Shaping an antibody Fv against a phage SGNH hydrolase domain protein

A tryptophan, contacted by both antibody chains, was the landmark of this site on the SGNH hydrolase domain containing protein from an uncultured Caudovirales phage. All structures here were modeled, so every effect on binding is a prediction rather than a measurement.

Target: MLECLIVGDSIAVGTSNVKMECESYAKSGINSSNWNKKYKDVNLKSEVVIISLGSNDYKGIDTEKEIKLLRNKVKASRVYWILPAIKPHVQDIVKKVAEENGDIILPITRLQKDGIHPSWAGYKELAEKAK

Starting design: VH: QVQLVESGGNVVQPGRSLRLSCTASGFTSKYYVMHWVRQAPDKGLEWVAIIFQKGDLQFYADSVKGRFTISRDNSKDTLYLQMNSLRAEDTAVYYCAKGPSKYPLTFDMDVWGQGTTVTVSS VL: DIQMTQSPSTLSASVGDRVTITCRASQSVKSYLAWYQQKPGKAPKLLIYKASTLQSGVPSRFSGSGSGTEFTLTISGLQPDDFATYYCQQGYDKATFGQGTKVEIK

Co-folded model of the target and the binder:
């Protein structure tokens, strides 16, 4: 049984560098649509699943459709969504999908100067809170 | 038995580039965060950069960000520091160092190399 | 960046003395604080990590305490081998060293 799984974009990549016990399916700069295409055949079964997607979605992407597609494939005891620090519309979609599935939102409380990526302390906090 | 050895220090002119290497032996480096720390002549320690175990996450001191790049080749147990646009204030002994614990991230540094000297002067 | 300020900068002491070095952070670093010893021409040596945990092989006369913004390194019964420069280092957000405290013979 896989203990935990991290999926998504550059924030998922960074988190997987801190939370080493998790397997990861993550790529820096990836949007939600391309994530689904690249990882369409991956088995998303784990005790814990941590998801970071949406920060790289442009206006042509139906973020809600794409993250629901991913979420419907997840088989886990606990699912965490790292809330994007940008794009309020995307933030609302992530909150909505998480609520609909009884999932847990992890806000990024400490950011780098770019306002997008967690700081060193931010990554440590995400890894610690995603039990 | 556990050892880190730096190399590549040299005397260079301002604006030039230099690449430092650090080779690990006696342990498997991929399980540990790795750091570069420097010390200017008769000065204190200054942290320069960290690279995480997988090599995909790095952080830099503000004084070097945009000019220096830390990287690692885990298949060779080797850490690198690419230093571009060198300045006189980059003159220092450069140490590589490892974190003390497999996987856990406490960011203290238990094994240090002997250092390699970089001098930037015209 | 988080600034780390050590005091005193220089400390004169005799063998057998109890010496105390303090380190203050500009913001909370929780317990992510380490202490190092450095002798001239040598690389630093880790003494204490997680504010109060003694590194393996370090004599028990070294102890650390504190959390948040205030930290202390104590040497109980100073020995000749302990005359060196000591650095604190936070690892909460990036790594930042204090400026150092030189412990000299009185």

Numbering is sequential along each chain. Binder residues are labeled VH or VL, and unlabeled residues, such as that tryptophan, W120, belong to the target. Each variant was made from the template, the best design up to that point.

1. VH F52K, VH L105I and VL Y32D changed a CDR-H2 ring lying against N17 and V18, a CDR-H3 leucine on V18 and a CDR-L1 tyrosine on K124. Relative to the template, they seemed in the model to strongly disfavor complex formation. No reliable binding geometry emerged, so the contacts offered no explanation, although exchanging two interface rings for charges was plausibly costly.

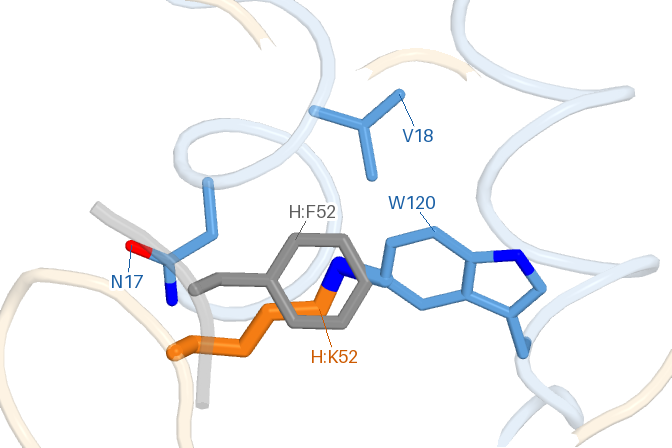
VH F52K near N17, V18 and W120, with the old side chain gray, the new one orange and target residues blue. In every panel, a dashed line is a polar contact in that particular model; the text counts only contacts that most of the models share.

2. VH I50Q and VH Y103Q replaced a CDR-H2 contact with W120 and a CDR-H3 contact with M20. In this mutant, predicted binding was greatly diminished. The complex could not be modeled with confidence; polar glutamine may have been a poor substitute for isoleucine against the indole.

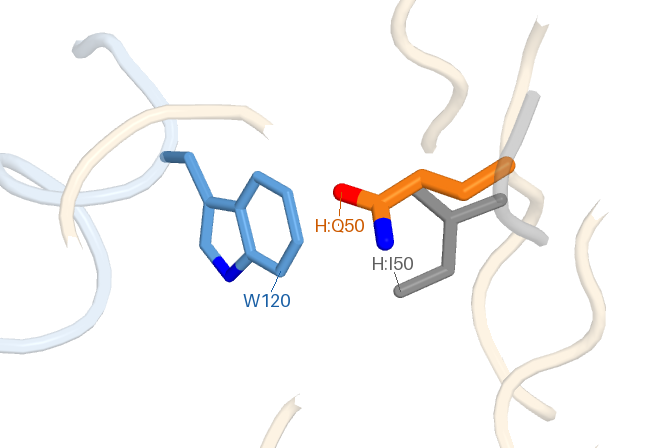
VH I50Q beside W120.

3. VH D56S, VH F59H and VL K94I came together. In CDR-H2, the aspartate had touched V13 and N17, and the phenylalanine Q112, S119, W120 and Y123; the CDR-L3 lysine had rested on W120. Where these mutations were made, predicted affinity fell steeply. The binder's placement was uncertain, leaving loss of the broad phenylalanine contact as only a possible cause.

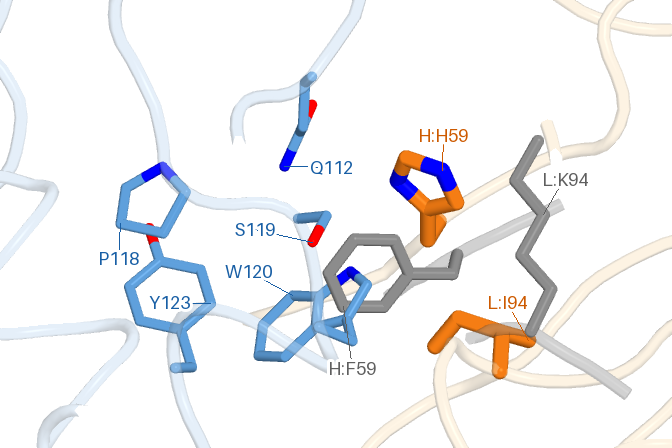
VH F59H and VL K94I with Q112, S119, W120 and Y123.

4. VH F107D in CDR-H3 and VL K94G in CDR-L3 altered two side chains that leaned on W120. The computed binding verdict was favorable, and this variant became the template. VH D107 stayed against W120 and formed a salt bridge with K124, while the glycine only grazed W120. Elsewhere, VH H35 reached W120, VL K30 paired with E125 and the VL Y92 backbone bonded to K124, though VH D62 lost its bridge to K113. Better charge pairing probably helped, but extra room from the glycine may also have contributed.

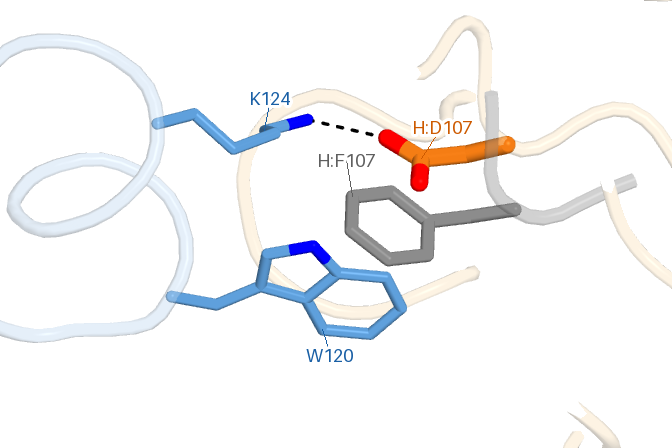
VH F107D with W120 and K124.

5. VH K54I changed a CDR-H2 lysine touching N17 and M20. It came with VL Y92V, at a CDR-L3 tyrosine that lay on R110 and A121 and hydrogen-bonded to E125 and, through its backbone, K124. The binder bearing both was predicted to underperform the template by far. The isoleucine kept only N17, the valine scarcely reached A121, and CDR-L1 lost its links to E125 and E128. Shorter, nonpolar side chains apparently could not sustain these largely polar contacts.

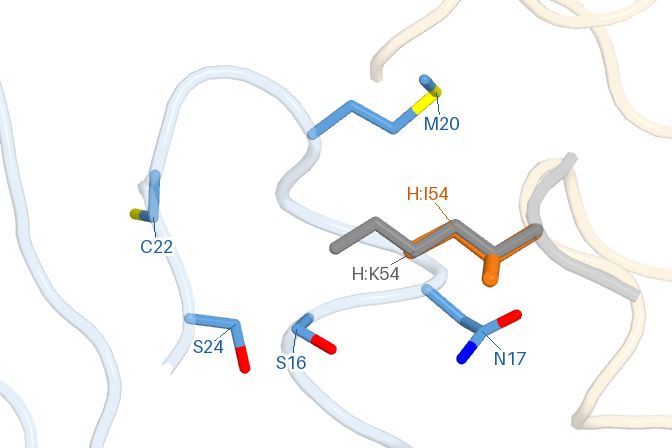
VH K54I near S16, N17 and M20.

6. VH Y103V and VL Y32V removed two tyrosines, the first hydrogen-bonded to the backbone of A127 and E128, the second to E128. Compared with the template, the pair was predicted to roughly preserve affinity, and it was not carried forward. Neither valine held a stable contact, and the VL K30 bridge to E125 was lost as VH D62 regained K113. The tyrosine contacts therefore looked dispensable, or else were compensated.

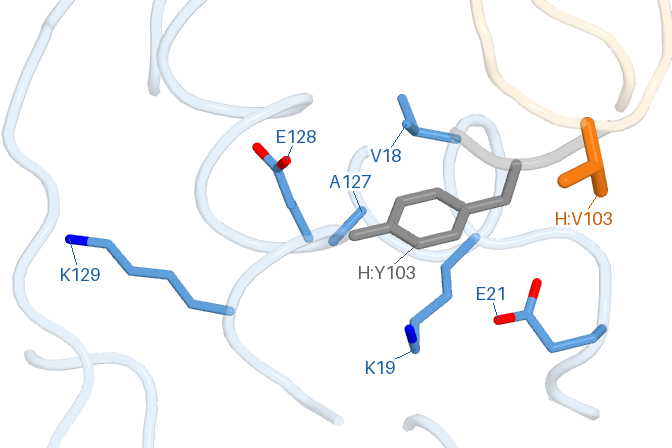
VH Y103V near E21, A127 and E128.

7. VH F52Y added a hydroxyl to the ring touching N17, V18 and W120, while VH D107T replaced the aspartate that met W120 and K124. Relative to the template, they seemed to disfavor the modeled complex. The tyrosine gained a hydrogen bond to W120. Threonine still touched W120, but the salt bridge to K124 disappeared, as did that between VL K30 and E125. Those losses likely outweighed the new bond.

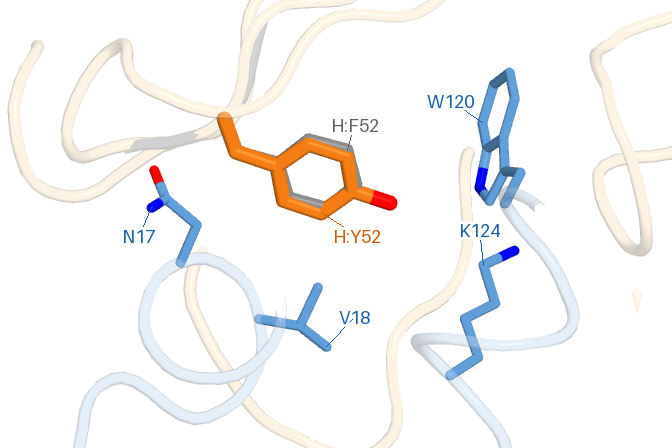
VH F52Y with N17, V18, W120 and K124.

8. VL Y32N and VL Y92R replaced the hydrogen-bond partners of E128 and E125, the latter partner also contacting R110, A121 and K124. In this mutant, predicted binding was diminished. Asparagine made no lasting contact, arginine merely brushed the target, and VL D93 lost its bonds to the backbone of W120 and A121. A positive charge near E125 was seemingly no replacement for a ring that supported CDR-L3.

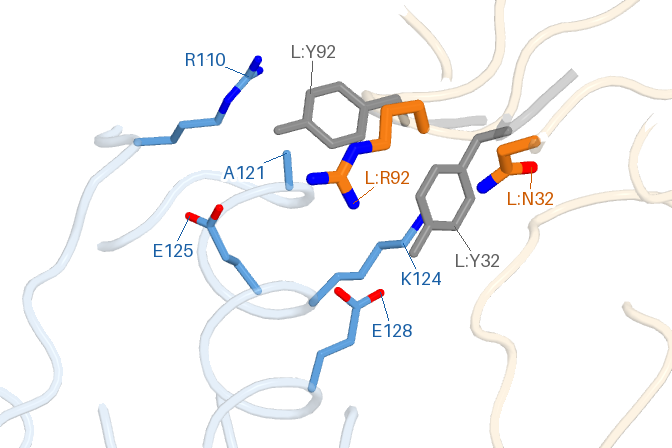
VL Y92R and VL Y32N with R110, A121, K124, E125 and E128.

9. VL G91N, VL D93E and VL A95G all lay in CDR-L3. The glycine backbone had bonded to K124, the aspartate had bonded to the backbone of W120 and A121, and the alanine had touched W120. Where these mutations were made, predicted affinity climbed, giving a new template. VL E93 kept the aspartate's bonds and added a salt bridge with R110 and a hydrogen bond to S119. VL N91 retained the backbone bond, while VL G95 and VH H35 largely let go of W120. Glutamate's longer reach was a plausible cause, though it was not tested alone.

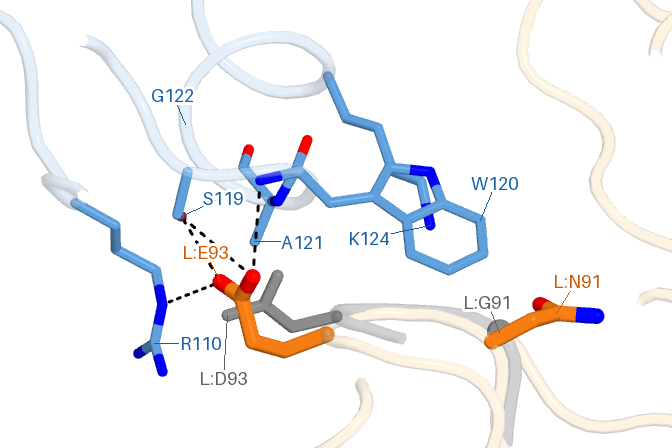
VL D93E and VL G91N with R110, S119, W120, A121 and K124.

10. VH I50F enlarged a residue against W120, and VL Y32F removed the hydroxyl from a tyrosine that touched K124 and bonded to E128. The computed verdict was strongly unfavorable. VH F50 still met W120, but VL F32 had no stable contact, and CDR-H2 neighbors lost contacts with V13, N17 and Y123. The larger ring may have wedged that loop away from the target.

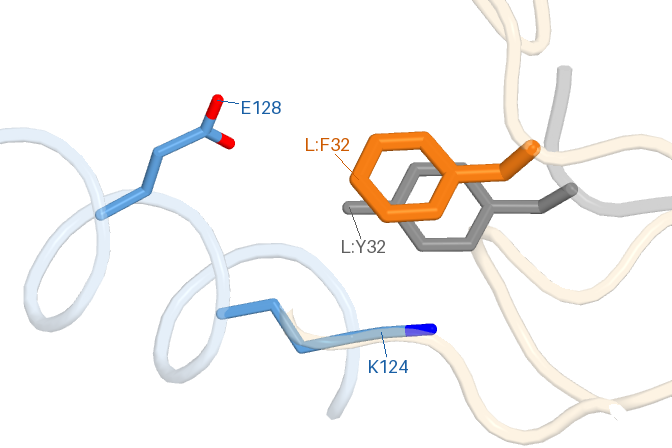
VL Y32F with K124 and E128.

11. VH F52Y, at the ring on N17, V18 and W120, was now paired with VH T106I, at a CDR-H3 position without a persistent contact. The binder bearing them outperformed the template in prediction and replaced it. The tyrosine kept its packing and hydrogen-bonded to W120; the isoleucine stayed off the target. The added bond, an indirect effect on CDR-H3, or both could explain the gain. The result also pointed to VH D107T as the liability in variant 7.

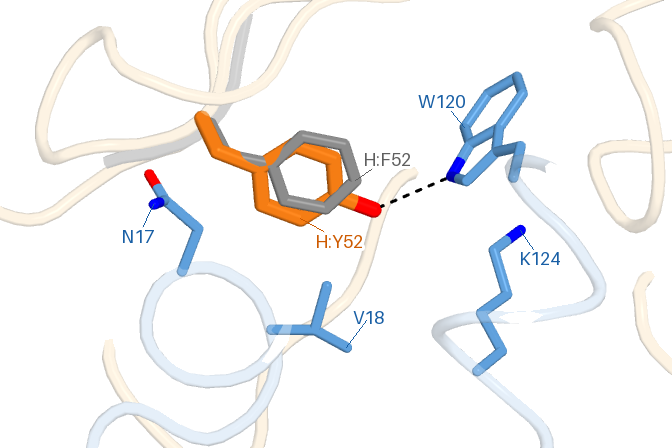
VH F52Y among N17, V18, W120 and K124.

12. VH D56Y changed a residue on V13, and VL E93Q neutralized the glutamate bonded to S119 and the backbone of W120 and A121. Compared with the template, they were predicted to reduce affinity. Tyrosine added contact with G14, but glutamine lost the W120 bond, and VH K54 lost a bond to S16. A carboxylate, with two acceptor oxygens, probably suited the adjacent backbone NH groups better than an amide did.

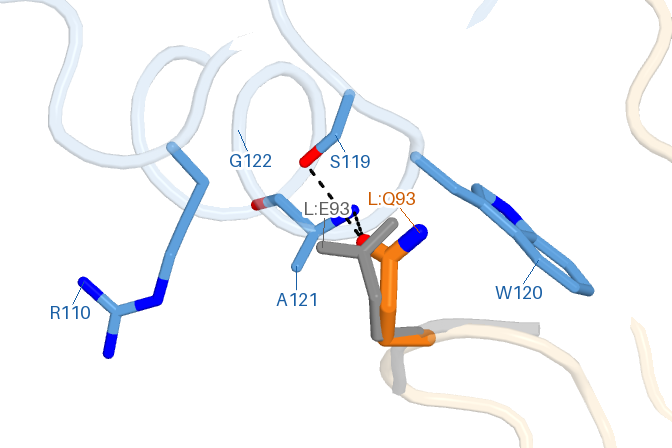
VL E93Q with R110, S119, W120 and A121.

13. VH F59I replaced the ring spanning S119, W120 and Y123, and VH D107L the aspartate bonded to W120 and K124. Relative to the template, they seemed to heavily disfavor the modeled complex. Both new side chains touched only W120, and VH Y52 lost its hold on that residue. Hydrophobicity alone apparently supplied neither the ring's breadth nor the aspartate's charge.

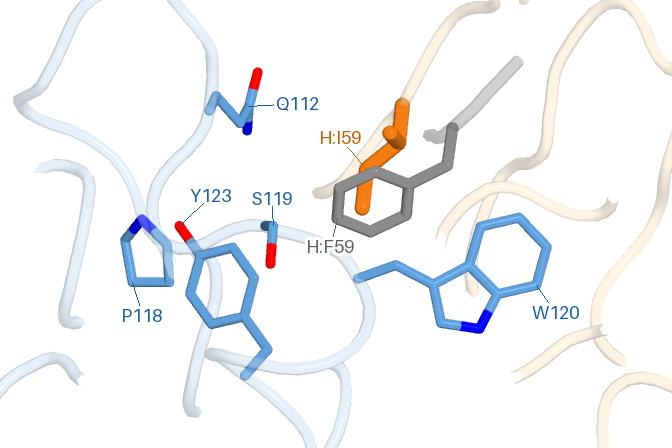
VH F59I with S119, W120 and Y123.

14. VH Y103H, VH L105S and VL G94A changed a tyrosine by then bonded to E21, a leucine on V18 and a glycine that skimmed W120. In this mutant, computed binding was diminished. Histidine and serine made no stable contacts, and alanine added none. Since VH Y103 had been replaceable in variant 6, loss of the leucine was the likelier cause, although a need for glycine's flexibility could not be excluded.

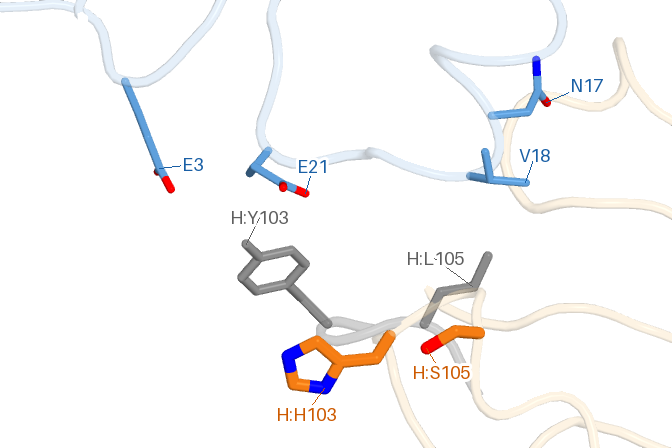
VH Y103H and VH L105S near N17, V18 and E21.

15. VH K102P and VH Y103N altered CDR-H3 neighbors, a lysine with no regular target partner and the tyrosine on E21. Where they were made, predicted affinity climbed, and both entered the template. Neither new residue engaged the target steadily, and VH K54 left M20, so the contacts did not explain the gain. Proline may have restricted the loop to a useful shape.

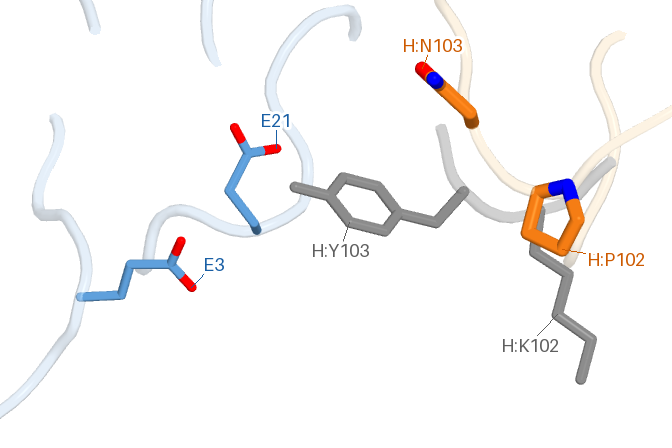
VH Y103N and VH K102P near E3 and E21.

16. VL Y32F and VL Y92F removed the hydroxyls from tyrosines bonded to E128 and E125, respectively. The predicted verdict was about neutral, and the template stood. Both bonds vanished, but VL F32 remained on K124, and VL F92 lay on R110, A121 and E125. At VL 92 the ring thus appeared to matter more than the hydroxyl. Tolerance of VL Y32F here also implicated VH I50F in variant 10.

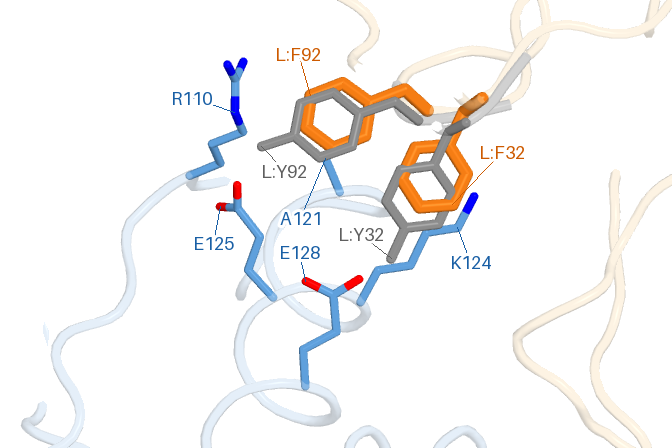
VL Y92F and VL Y32F with R110, A121, K124, E125 and E128.

The best design was variant 15, with a confidently modeled interface and predicted binding far better than at the start. It carried VH F52Y, VH K102P, VH Y103N, VH T106I and VH F107D, together with VL G91N, VL D93E, VL K94G and VL A95G.

Final design: VH: QVQLVESGGNVVQPGRSLRLSCTASGFTSKYYVMHWVRQAPDKGLEWVAIIYQKGDLQFYADSVKGRFTISRDNSKDTLYLQMNSLRAEDTAVYYCAKGPSPNPLIDDMDVWGQGTTVTVSS VL: DIQMTQSPSTLSASVGDRVTITCRASQSVKSYLAWYQQKPGKAPKLLIYKASTLQSGVPSRFSGSGSGTEFTLTISGLQPDDFATYYCQQNYEGGTFGQGTKVEIK

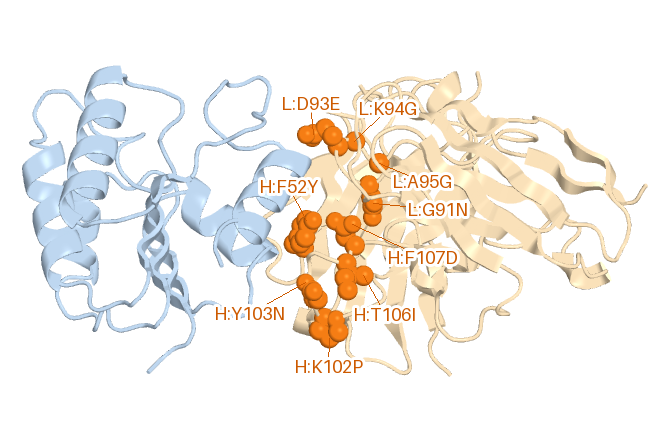
The final complex, with the target pale blue, the binder pale orange and side chains that differ from the start as orange spheres.

The predictions favored a binder that surrounded W120 with both packing and polar partners, although mutations always came in groups, so each preference is an inference. VH W47 and an isoleucine at VH 50 lay against the indole, phenylalanine at VH 59 extended the contact to Y123, and tyrosine at VH 52 joined it to N17 and V18. Two carboxylates were preferred: aspartate at VH 107 for K124, and glutamate at VL 93 for S119 and the backbone of W120 and A121. The better designs also had an aromatic ring at VL 92, glycine at VL 94, lysine at VH 54 and leucine at VH 105, whereas VH 103 and VL 32 accepted some substitutions. The changes to avoid, according to these models, were a bulky or polar residue at VH 50, loss of a ring at VH 52, VH 59 or VL 92, and neutralization of either carboxylate.